The target is a bacteriocin immunity protein from Weissella, or possibly one domain of it. The site is a helix and the adjoining loop, approached here by an antibody's heavy and light variable domains.

Target sequence: MFFNKQRRIDRLERAQVLDAVMGLQQVLNEADVINELLLVAQRVATRMERGEDARRWANRLVAYIDFSVFNRTFTLPDGAAPYVAQLREIGKLAGVNGAYRTDYGSAAQF

Starting antibody: VH: QVQLVQSGAEVKKPGASVKVSCKASGYTFIDYAMNWMRQAPGQGLEWMGWIMVRYGIATYADKFQGRVTFTLDTSISTAYMELSRLRSDDTAVYYCARSDLYGKGFALDYWGQGTLVTVSS VL: DVVMTQSPLSLPVTLGQPASISCRSSQSLVNNNGRSRLHWYLQKPGQSPQLLIYLASKRASGVPDRFSGSGSGTDFTLKISRVEAEDVGVYYCMQGVTKLDTFGQGTKLEIK

The predicted pose of the binder on its target:
């Protein structure tokens, strides 16, 4: 009973991250200078399809985006905001082991 | 209503430090960056740097690197700016202002009332 | 560093007449969205600065429609269609393209 509920939550969260990442990729297709973010988003999508921790990878993806925007490495289109917000809501649920680390803004972690 | 309320005026001697506070209300503090500016008497605005509140990570303008530190107390939605080794040409009004990362292109949409720091020997 | 150059630095204007302030950047301010990260602020006498225009042409909340911004890339203009007494103050442009924000020198608008 307990394991089934947690497994269902995990599946739903992975589906939500996958949906947000696919939406993000769709709005990014028109921006040449965000090729790295398109690659990172694809890697997160693959991790969701492989059953990896949705909260951890959403948290890391949002931190990567926030630092990249903050450091002006790239700019997000206006349509990206709702998908970043979705990822942030899931990523907030990450524990200390799933939260971002000292490699903020690095694509290598993905 | 978004509000940024700063600490009161300060008088300092050369070589001292000053710490100015900026208390935020009316919005989710960790969703925004906090910026610090100063304005010497009769002069224009000078950007000192900013801090991403969610991560506690700051960027400082080159002129202030090594003398300025931005800190936070997110439990009371307050940002701090500390400037050390003060000189008489640090006499200015110091401002905090918030910016968001996504939508207004880092525009400074709300400003504190300013804090006069006077450095005199 | 991005250098922001305003002109004129002093702008005396007759009440009810239009005013125009120029801001030029040392590099393009256009981002991937085709928008220029150029913002305008007004500092009225004795007050903190307040946001007027963001992203070159968007008016901030509560800003009258007599204020308009235009331009793209490196050359930008703030226009006031009909100057009122409350418009007195110093106008600053600011770029948000680099992680080291920079302001123009300011343009002091005064009533003749």
């Amino acid at each position: 009973m307990f394991f089934n509920k947690q497994r269902r939550i995990d599946r739903l969260e992975r589906a939500q991250v996958l949906d947000a990442v696919m939406g993000l990729q769709q709005v990014l297709n028109e921006a040449d200078v965000i090729n790295e973010l398109l690659l990172v988003a694809q890697r997160v999508a693959t991790r969701m399809e492989r059953g990896e921790d949705a909260r951890r990878w959403a948290n890391r993806l949002v931190a990567y985006i926030d630092f990249s925007v903050f450091n002006r490495t790239f700019t997000l289109p206006d349509g990206a905001a709702p998908y970043v917000a979705q990822l942030r809501e899931i990523g907030k649920l990450a524990g200390v082991n799933g939260a971002y680390r000292t490699d903020y803004g690095s694509a290598a972690q993905f | 209503q978004v509000q940024l309320v700063q600490s009161g005026a300060e008088v300092k001697k050369p070589g001292a430090s000053v710490k100015v506070s900026c208390k935020a209300s009316g919005y989710t503090f960790i969703d925004y960056a906090m910026n610090w500016m100063r304005q010497a008497p009769g002069q224009g605005l000078e950007w000192m740097g900013w801090i991403m509140v969610r991560y506690g990570i700051a960027t400082y303008a080159d002129k202030f690197q090594g003398r300025v530190t931005f800190t936070l107390d997110t439990s009371i939605s307050t940002a701090y700016m500390e400037l050390s080794r003060l000189r008489s040409d640090d006499t200015a009004v110091y401002y905090c202002a918030r910016s968001d990362l996504y939508g207004k292109g880092f525009a400074l949409d709300y400003w504190g009332q300013g804090t006069l720091v006077t450095v005199s020997s | 560093d991005v250098v922001m150059t305003q002109s004129p630095l002093s702008l005396p204007v007759t009440l009810g007449q239009p005013a125009s302030i120029s801001c030029r950047s040392s590099q393009s301010l256009v981002n991937n969205n085709g928008r220029s990260r150029l913002h305008w602020y007004l500092q009225k006498p004795g007050q903190s600065p307040q946001l007027l225009i963001y992203l070159a042409s968007k008016r901030a909340s509560g800003v009258p429609d007599r204020f308009s911004g235009s331009g793209s890339g490196t050359d930008f203009t703030l226009k006031i269609s009909r100057v009122e007494a409350e418009d007195v103050g110093v106008y600053y442009c600011m770029q948000g393209v680099t992680k080291l924000d920079t302001f123009g020198q300011g343009t002091k608008l005064e009533i003749k």

Every structure and binding effect described here is a computed prediction, not a measurement. Numbering runs sequentially along each chain. Antibody residues are marked heavy or light, and the rest belong to the target. Each design is compared with the baseline, the best design so far.

## Design 1: light K99T

Does light K99T raise, lower or preserve predicted binding? It lowers it. Light Lys99 rests against the target's Arg72, and threonine may be too short to do the same, though the new complex is too uncertain to tell. The starting antibody remains the baseline.

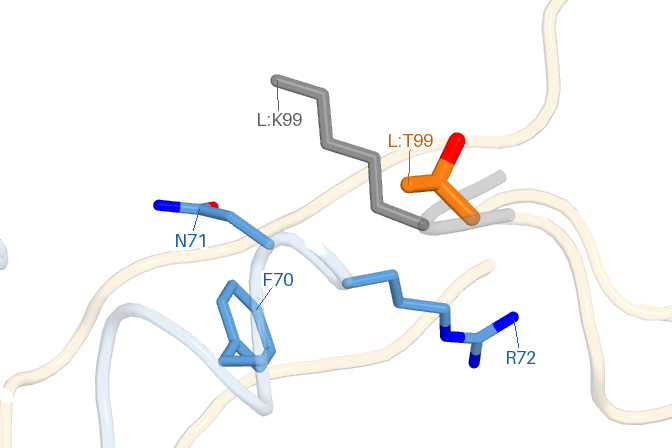
Light K99T, with the old side chain in gray, the new one in orange, and target residues Phe70, Asn71 and Arg72 in blue. Here and below, any dashes link polar atoms that lie close in one sampled model; the text goes by what most predictions agree on, which may be fewer bonds.

## Design 2: heavy L101Y

Is complex formation favored or disfavored by heavy L101Y? Neither, as the prediction hardly moves. Tyrosine lies against Asp66 just as leucine does, while light Asn33 loses a hydrogen bond to the Leu76 backbone. Leucine stays.

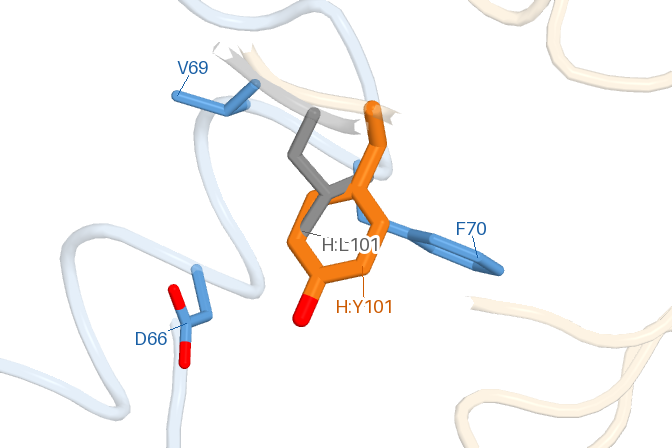
Heavy L101Y beside target Asp66, Val69 and Phe70.

## Design 3: heavy R54E + L101H

Does heavy R54E + L101H improve predicted binding? No, it makes it far worse. Heavy Arg54 touches the similarly charged Arg88, so glutamate looks attractive on paper, but it could also repel Asp66, which heavy Leu101 touches. No reliable structure emerges to apportion the blame, and both changes are dropped.

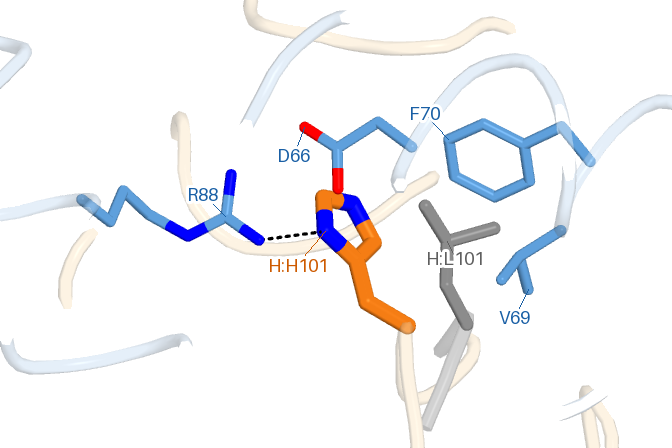
Heavy L101H with target Asp66, Val69, Phe70 and Arg88.

## Design 4: heavy F106G + light N31D

If heavy F106G + light N31D were built, would it beat the baseline? Most likely, by the prediction. Heavy Phe106 presses against Val69 and Arg72, whereas glycine only grazes Arg72. Light Asp31 keeps asparagine's contact with Thr75.

Losing the ring may relieve crowding, and an added negative charge may suit a loop that carries Arg72. Neither change can be credited alone, and both enter the baseline.

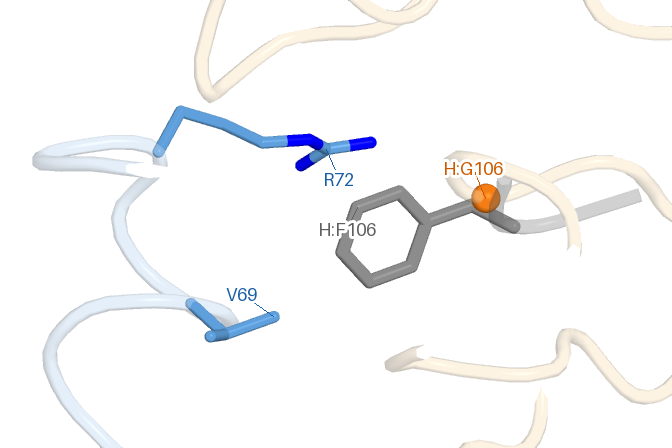
Heavy F106G beside target Val69 and Arg72.

## Design 5: heavy Y55F + L101M

Is heavy Y55F + L101M predicted to bind less well than the baseline? Yes, less well. Phenylalanine keeps heavy Tyr55's contacts with Ala63, Asp66 and Phe67 and adds Tyr104, but lacks the hydroxyl that hydrogen-bonds to Asp66. Methionine adds Val69 to heavy Leu101's current contact, Phe70.

Salt bridges also appear from heavy Asp31 to Arg88 and from heavy Arg54 to Asp66. The lost hydrogen bond may outweigh these gains, although either change could be responsible. Neither is kept.

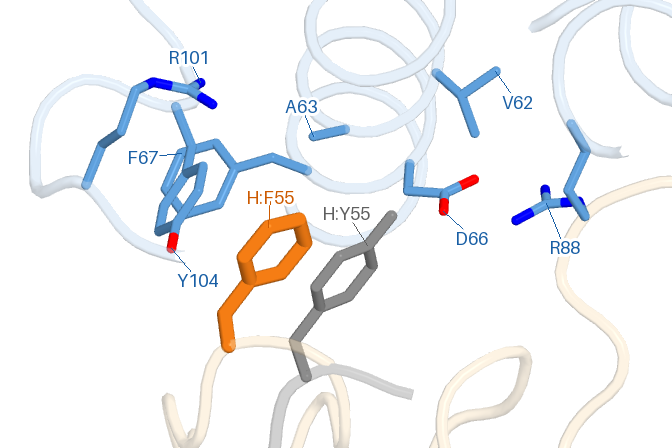
Heavy Y55F among target Ala63, Asp66, Phe67 and Tyr104.

## Design 6: heavy G105L + light N32R

Does heavy G105L + light N32R raise, lower or preserve modelled binding? It lowers it. Heavy position 105 makes no lasting contact with either residue in place. Light Asn32 hydrogen-bonds to Thr75's backbone and side chain, and arginine loses both bonds. That is the likelier cost, despite a new bond from light Arg35 to the Leu76 backbone. The baseline stands.

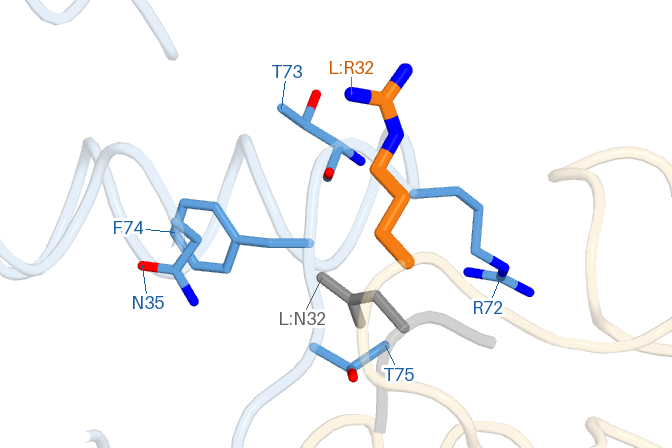
Light N32R near target Thr73, Phe74 and Thr75.

## Design 7: light R35N

Does light R35N favor or disfavor the complex? Neither, with predicted binding about level. Light Arg35 forms a salt bridge with Asp78, while asparagine finds no steady partner. The bridge seems to add little, as is common for charge pairs exposed to water. Arginine stays.

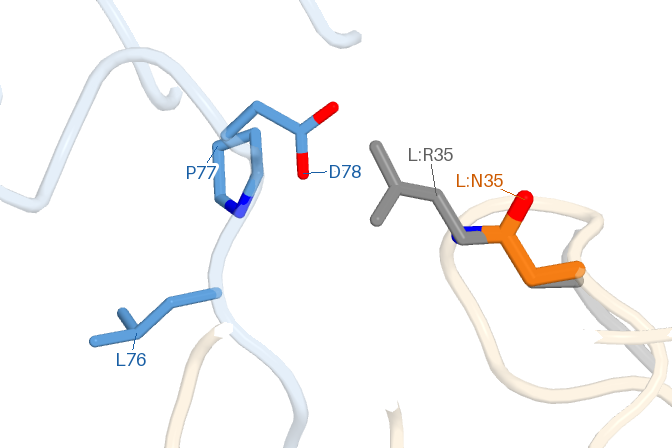
Light R35N with target Leu76, Pro77 and Asp78.

## Design 8: heavy M52W

Does heavy M52W improve binding? No, the prediction is far worse. Flexible heavy Met52 fits against Asp66, Phe67 and Phe70. A rigid tryptophan is probably too bulky for that spot, though the variant cannot be placed reliably on the target. Methionine is retained.

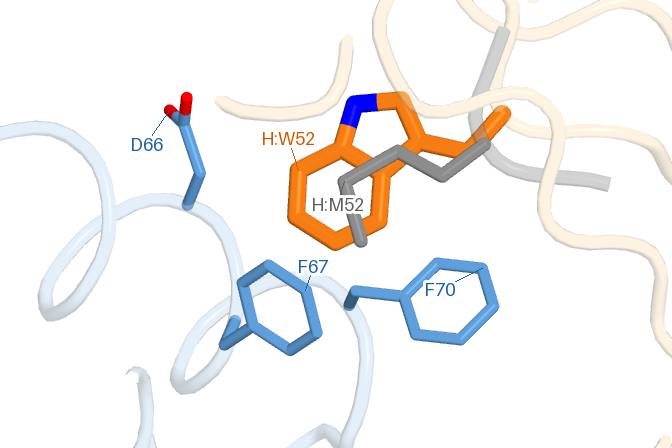
Heavy M52W beside target Asp66, Phe67 and Phe70.

## Design 9: light N32R

Would light N32R alone beat the baseline? Probably not, as it is predicted to fall short. Asparagine's two hydrogen bonds to Thr75 give way to glancing contacts with Val33, Thr73, Phe74 and Thr75, while heavy Ile57 picks up Tyr104. Arginine is thus a setback even without heavy G105L, perhaps because it is too long to make those bonds. It is dropped.

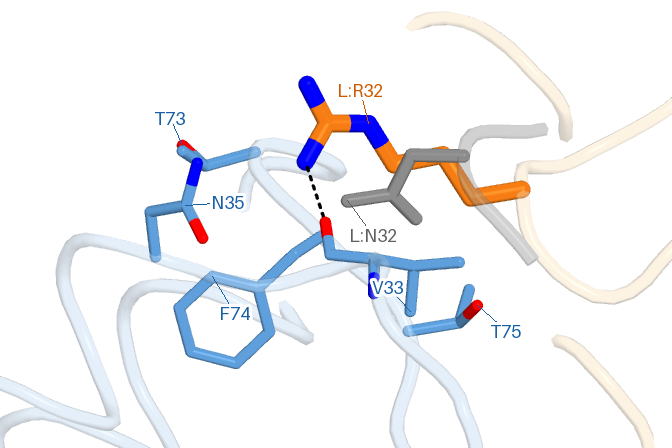
Light N32R with target Val33, Thr73, Phe74 and Thr75.

## Design 10: heavy G106A

Does heavy G106A bind less well than the baseline? No, it is predicted to bind better. Alanine, like glycine, only brushes Arg72. Elsewhere heavy Ile57 gains Tyr104 and heavy Tyr55 loses Phe67. These contacts don't explain the gain, though alanine may steady the antibody loop by restricting its backbone. It joins the baseline.

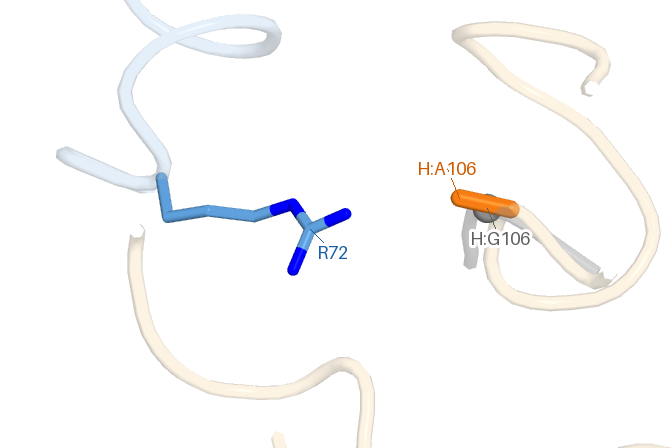
Heavy G106A near target Arg72.

## Design 11: heavy Y55E

Does heavy Y55E raise, lower or preserve computed binding? It lowers it sharply. Heavy Tyr55 now touches Ala63, Asp66 and Tyr104 and hydrogen-bonds to Asp66. Glutamate yields no dependable structure, but it presumably sacrifices the ring's packing and sets one negative charge against another. Tyrosine stays.

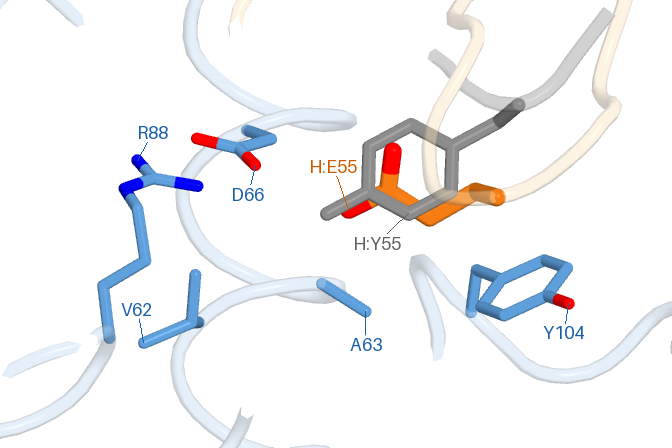
Heavy Y55E with target Ala63, Asp66 and Tyr104.

## Design 12: heavy I57V

Is complex formation favored or disfavored by heavy I57V? Favored, in the prediction. Valine, one carbon smaller, keeps isoleucine's contact with Phe67 and gives up Tyr104. Heavy Tyr55 regains Phe67, while heavy Leu101 leaves Asp66. The trim may let neighboring side chains settle around the helix, and valine is carried forward.

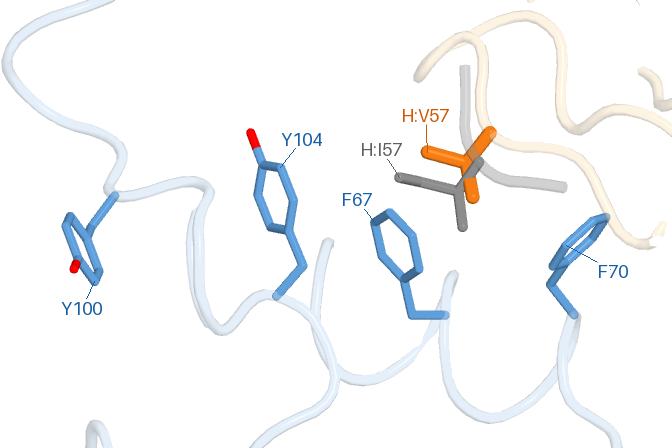
Heavy I57V beside target Phe67, Phe70 and Tyr104.

## Design 13: heavy Y55L

Does heavy Y55L improve predicted binding? No, it makes it much worse. Leucine touches Phe67 and Tyr104 but loses Ala63 and Asp66, hydrogen bond included. Heavy Met52 also loses Phe67, heavy Leu101 loses Val69, and light Asp31 loses a hydrogen bond to Thr75. New bonds from light Asn33 to Asp78 apparently cannot compensate. Hydrophobicity alone seems insufficient here, and the baseline holds.

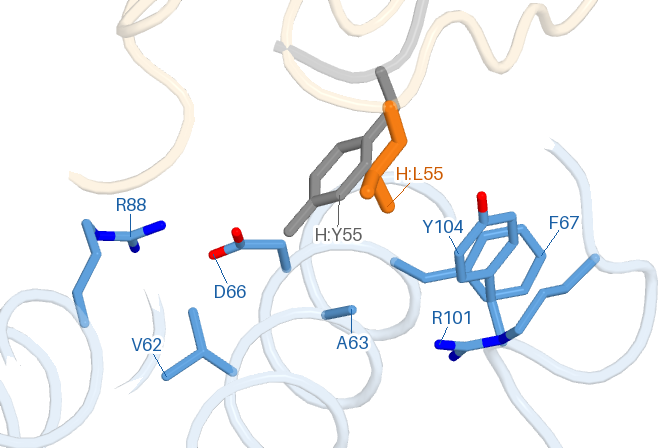
Heavy Y55L among target Ala63, Asp66, Phe67 and Tyr104.

## Design 14: light R37L

If built, would light R37L outdo the baseline? Probably not, since weaker binding is expected. Light Arg37 sits near the similarly charged Arg72 but also leans on Thr75. Leucine makes no lasting contact, although heavy Tyr102 gains packing against Asp66. Reaching Thr75 may be worth more than relieving the repulsion, and arginine stays.

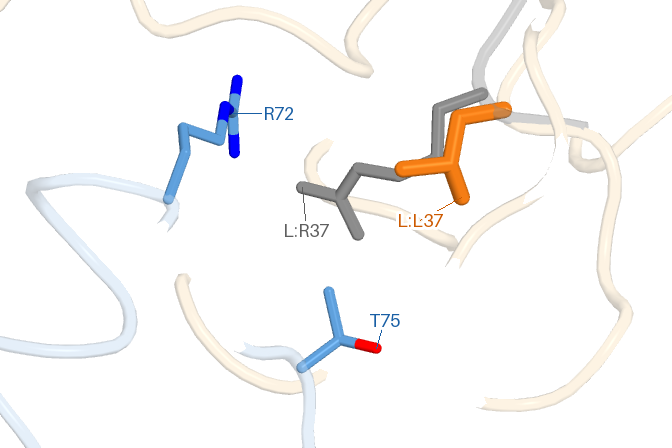
Light R37L near target Arg72 and Thr75.

## Design 15: heavy A58R + light R37I

Is heavy A58R + light R37I expected to bind less well? Yes. Heavy position 58 only skims Phe70, whether alanine or arginine. Isoleucine repeats leucine's pattern at light position 37, losing Thr75 while heavy Tyr102 gains Asp66, and heavy Val57 also picks up Phe70. The resemblance points to the light change, without clearing its partner. Both are dropped.

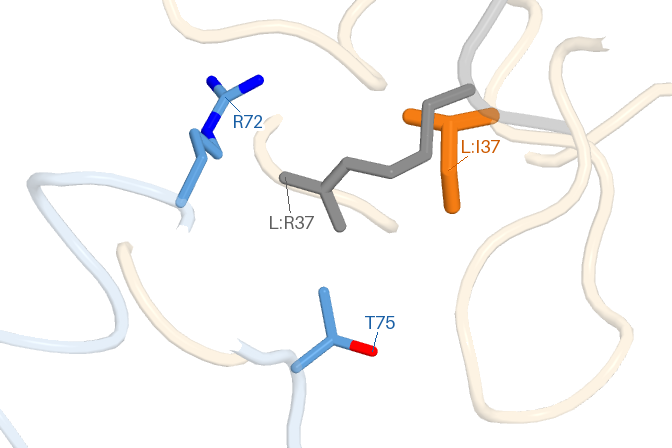
Light R37I near target Arg72 and Thr75.

## Design 16: light N32Y + R37H

Does light N32Y + R37H raise, lower or preserve predicted binding? It lowers it greatly. Tyrosine lies against Val33, Thr75 and Pro77 but lacks light Asn32's two hydrogen bonds to Thr75. Histidine loses light Arg37's contact with that threonine, and light Asn33 loses its bond to the Thr75 backbone.

Heavy Leu101 and heavy Tyr102 gain packing against Asp66, seemingly too little to offset the loosened hold on the loop. Neither change is kept.

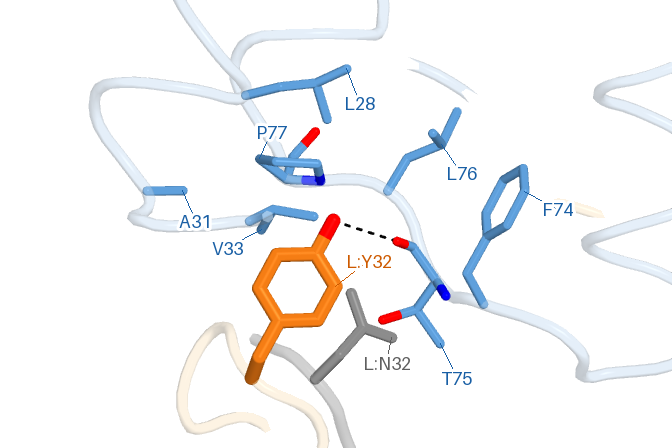
Light N32Y with target Val33, Phe74, Thr75 and Pro77.

## Design 17: heavy I30T + light N32S

Is the complex favored or disfavored by heavy I30T + light N32S? Neither, as computed binding is about the same. Heavy position 30 has no steady contact before or after. Serine gives up asparagine's packing against Phe74 and Thr75 but keeps both hydrogen bonds to Thr75, suggesting that those bonds matter most here. The baseline is unchanged.

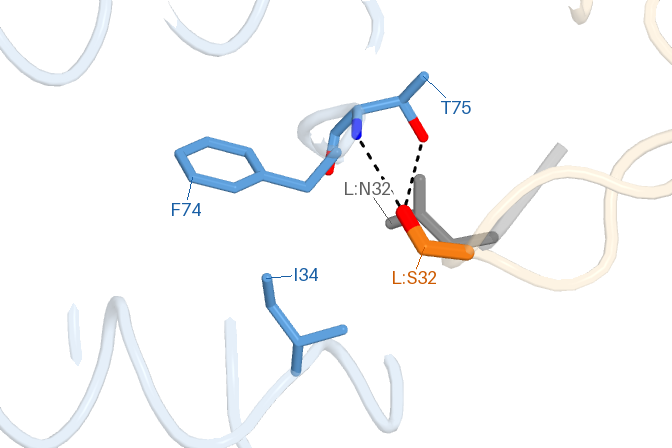
Light N32S beside target Ile34, Phe74 and Thr75.

## What the target wants

The best overall is design 12, which carries heavy I57V + heavy F106A + light N31D. Its interface is modelled with confidence, and it is predicted to bind far better than the starting antibody.

Final antibody: VH: QVQLVQSGAEVKKPGASVKVSCKASGYTFIDYAMNWMRQAPGQGLEWMGWIMVRYGVATYADKFQGRVTFTLDTSISTAYMELSRLRSDDTAVYYCARSDLYGKGAALDYWGQGTLVTVSS VL: DVVMTQSPLSLPVTLGQPASISCRSSQSLVDNNGRSRLHWYLQKPGQSPQLLIYLASKRASGVPDRFSGSGSGTDFTLKISRVEAEDVGVYYCMQGVTKLDTFGQGTKLEIK

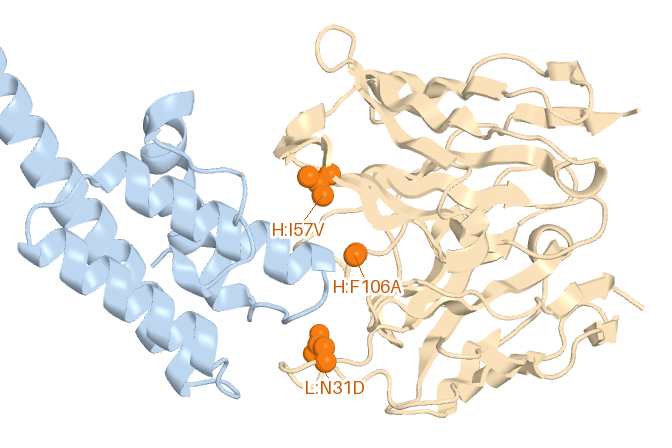
The final complex, with the target in pale blue, the antibody in pale orange, and side chains that differ from the start as orange spheres.

Along the helix, the predictions favor closely fitted hydrophobic side chains around Phe67, Val69 and Phe70, with hydrogen bonds to Asp66 from heavy Tyr55 and heavy Tyr102. Heavy position 55 does best with tyrosine, 52 prefers methionine to tryptophan, and 57 prefers valine to isoleucine. At heavy position 106, alanine beats glycine.

Along the loop, they favor short polar side chains at Thr75: asparagine or serine at light position 32, alongside light Asp31, whose own contribution is not isolated. Arg72 is held by a salt bridge from light Asp101, the backbones of light Gly96 and light Thr98, and the ring of heavy Trp50, though no design varies these. Light Arg37 and light Lys99 are worth keeping, while the salt bridge to Asp78 appears dispensable.

The predictions argue against extra bulk at heavy 52 or light 32, against an acidic or purely hydrophobic residue at heavy 55, and against removing an arginine merely because it sits near another positive charge.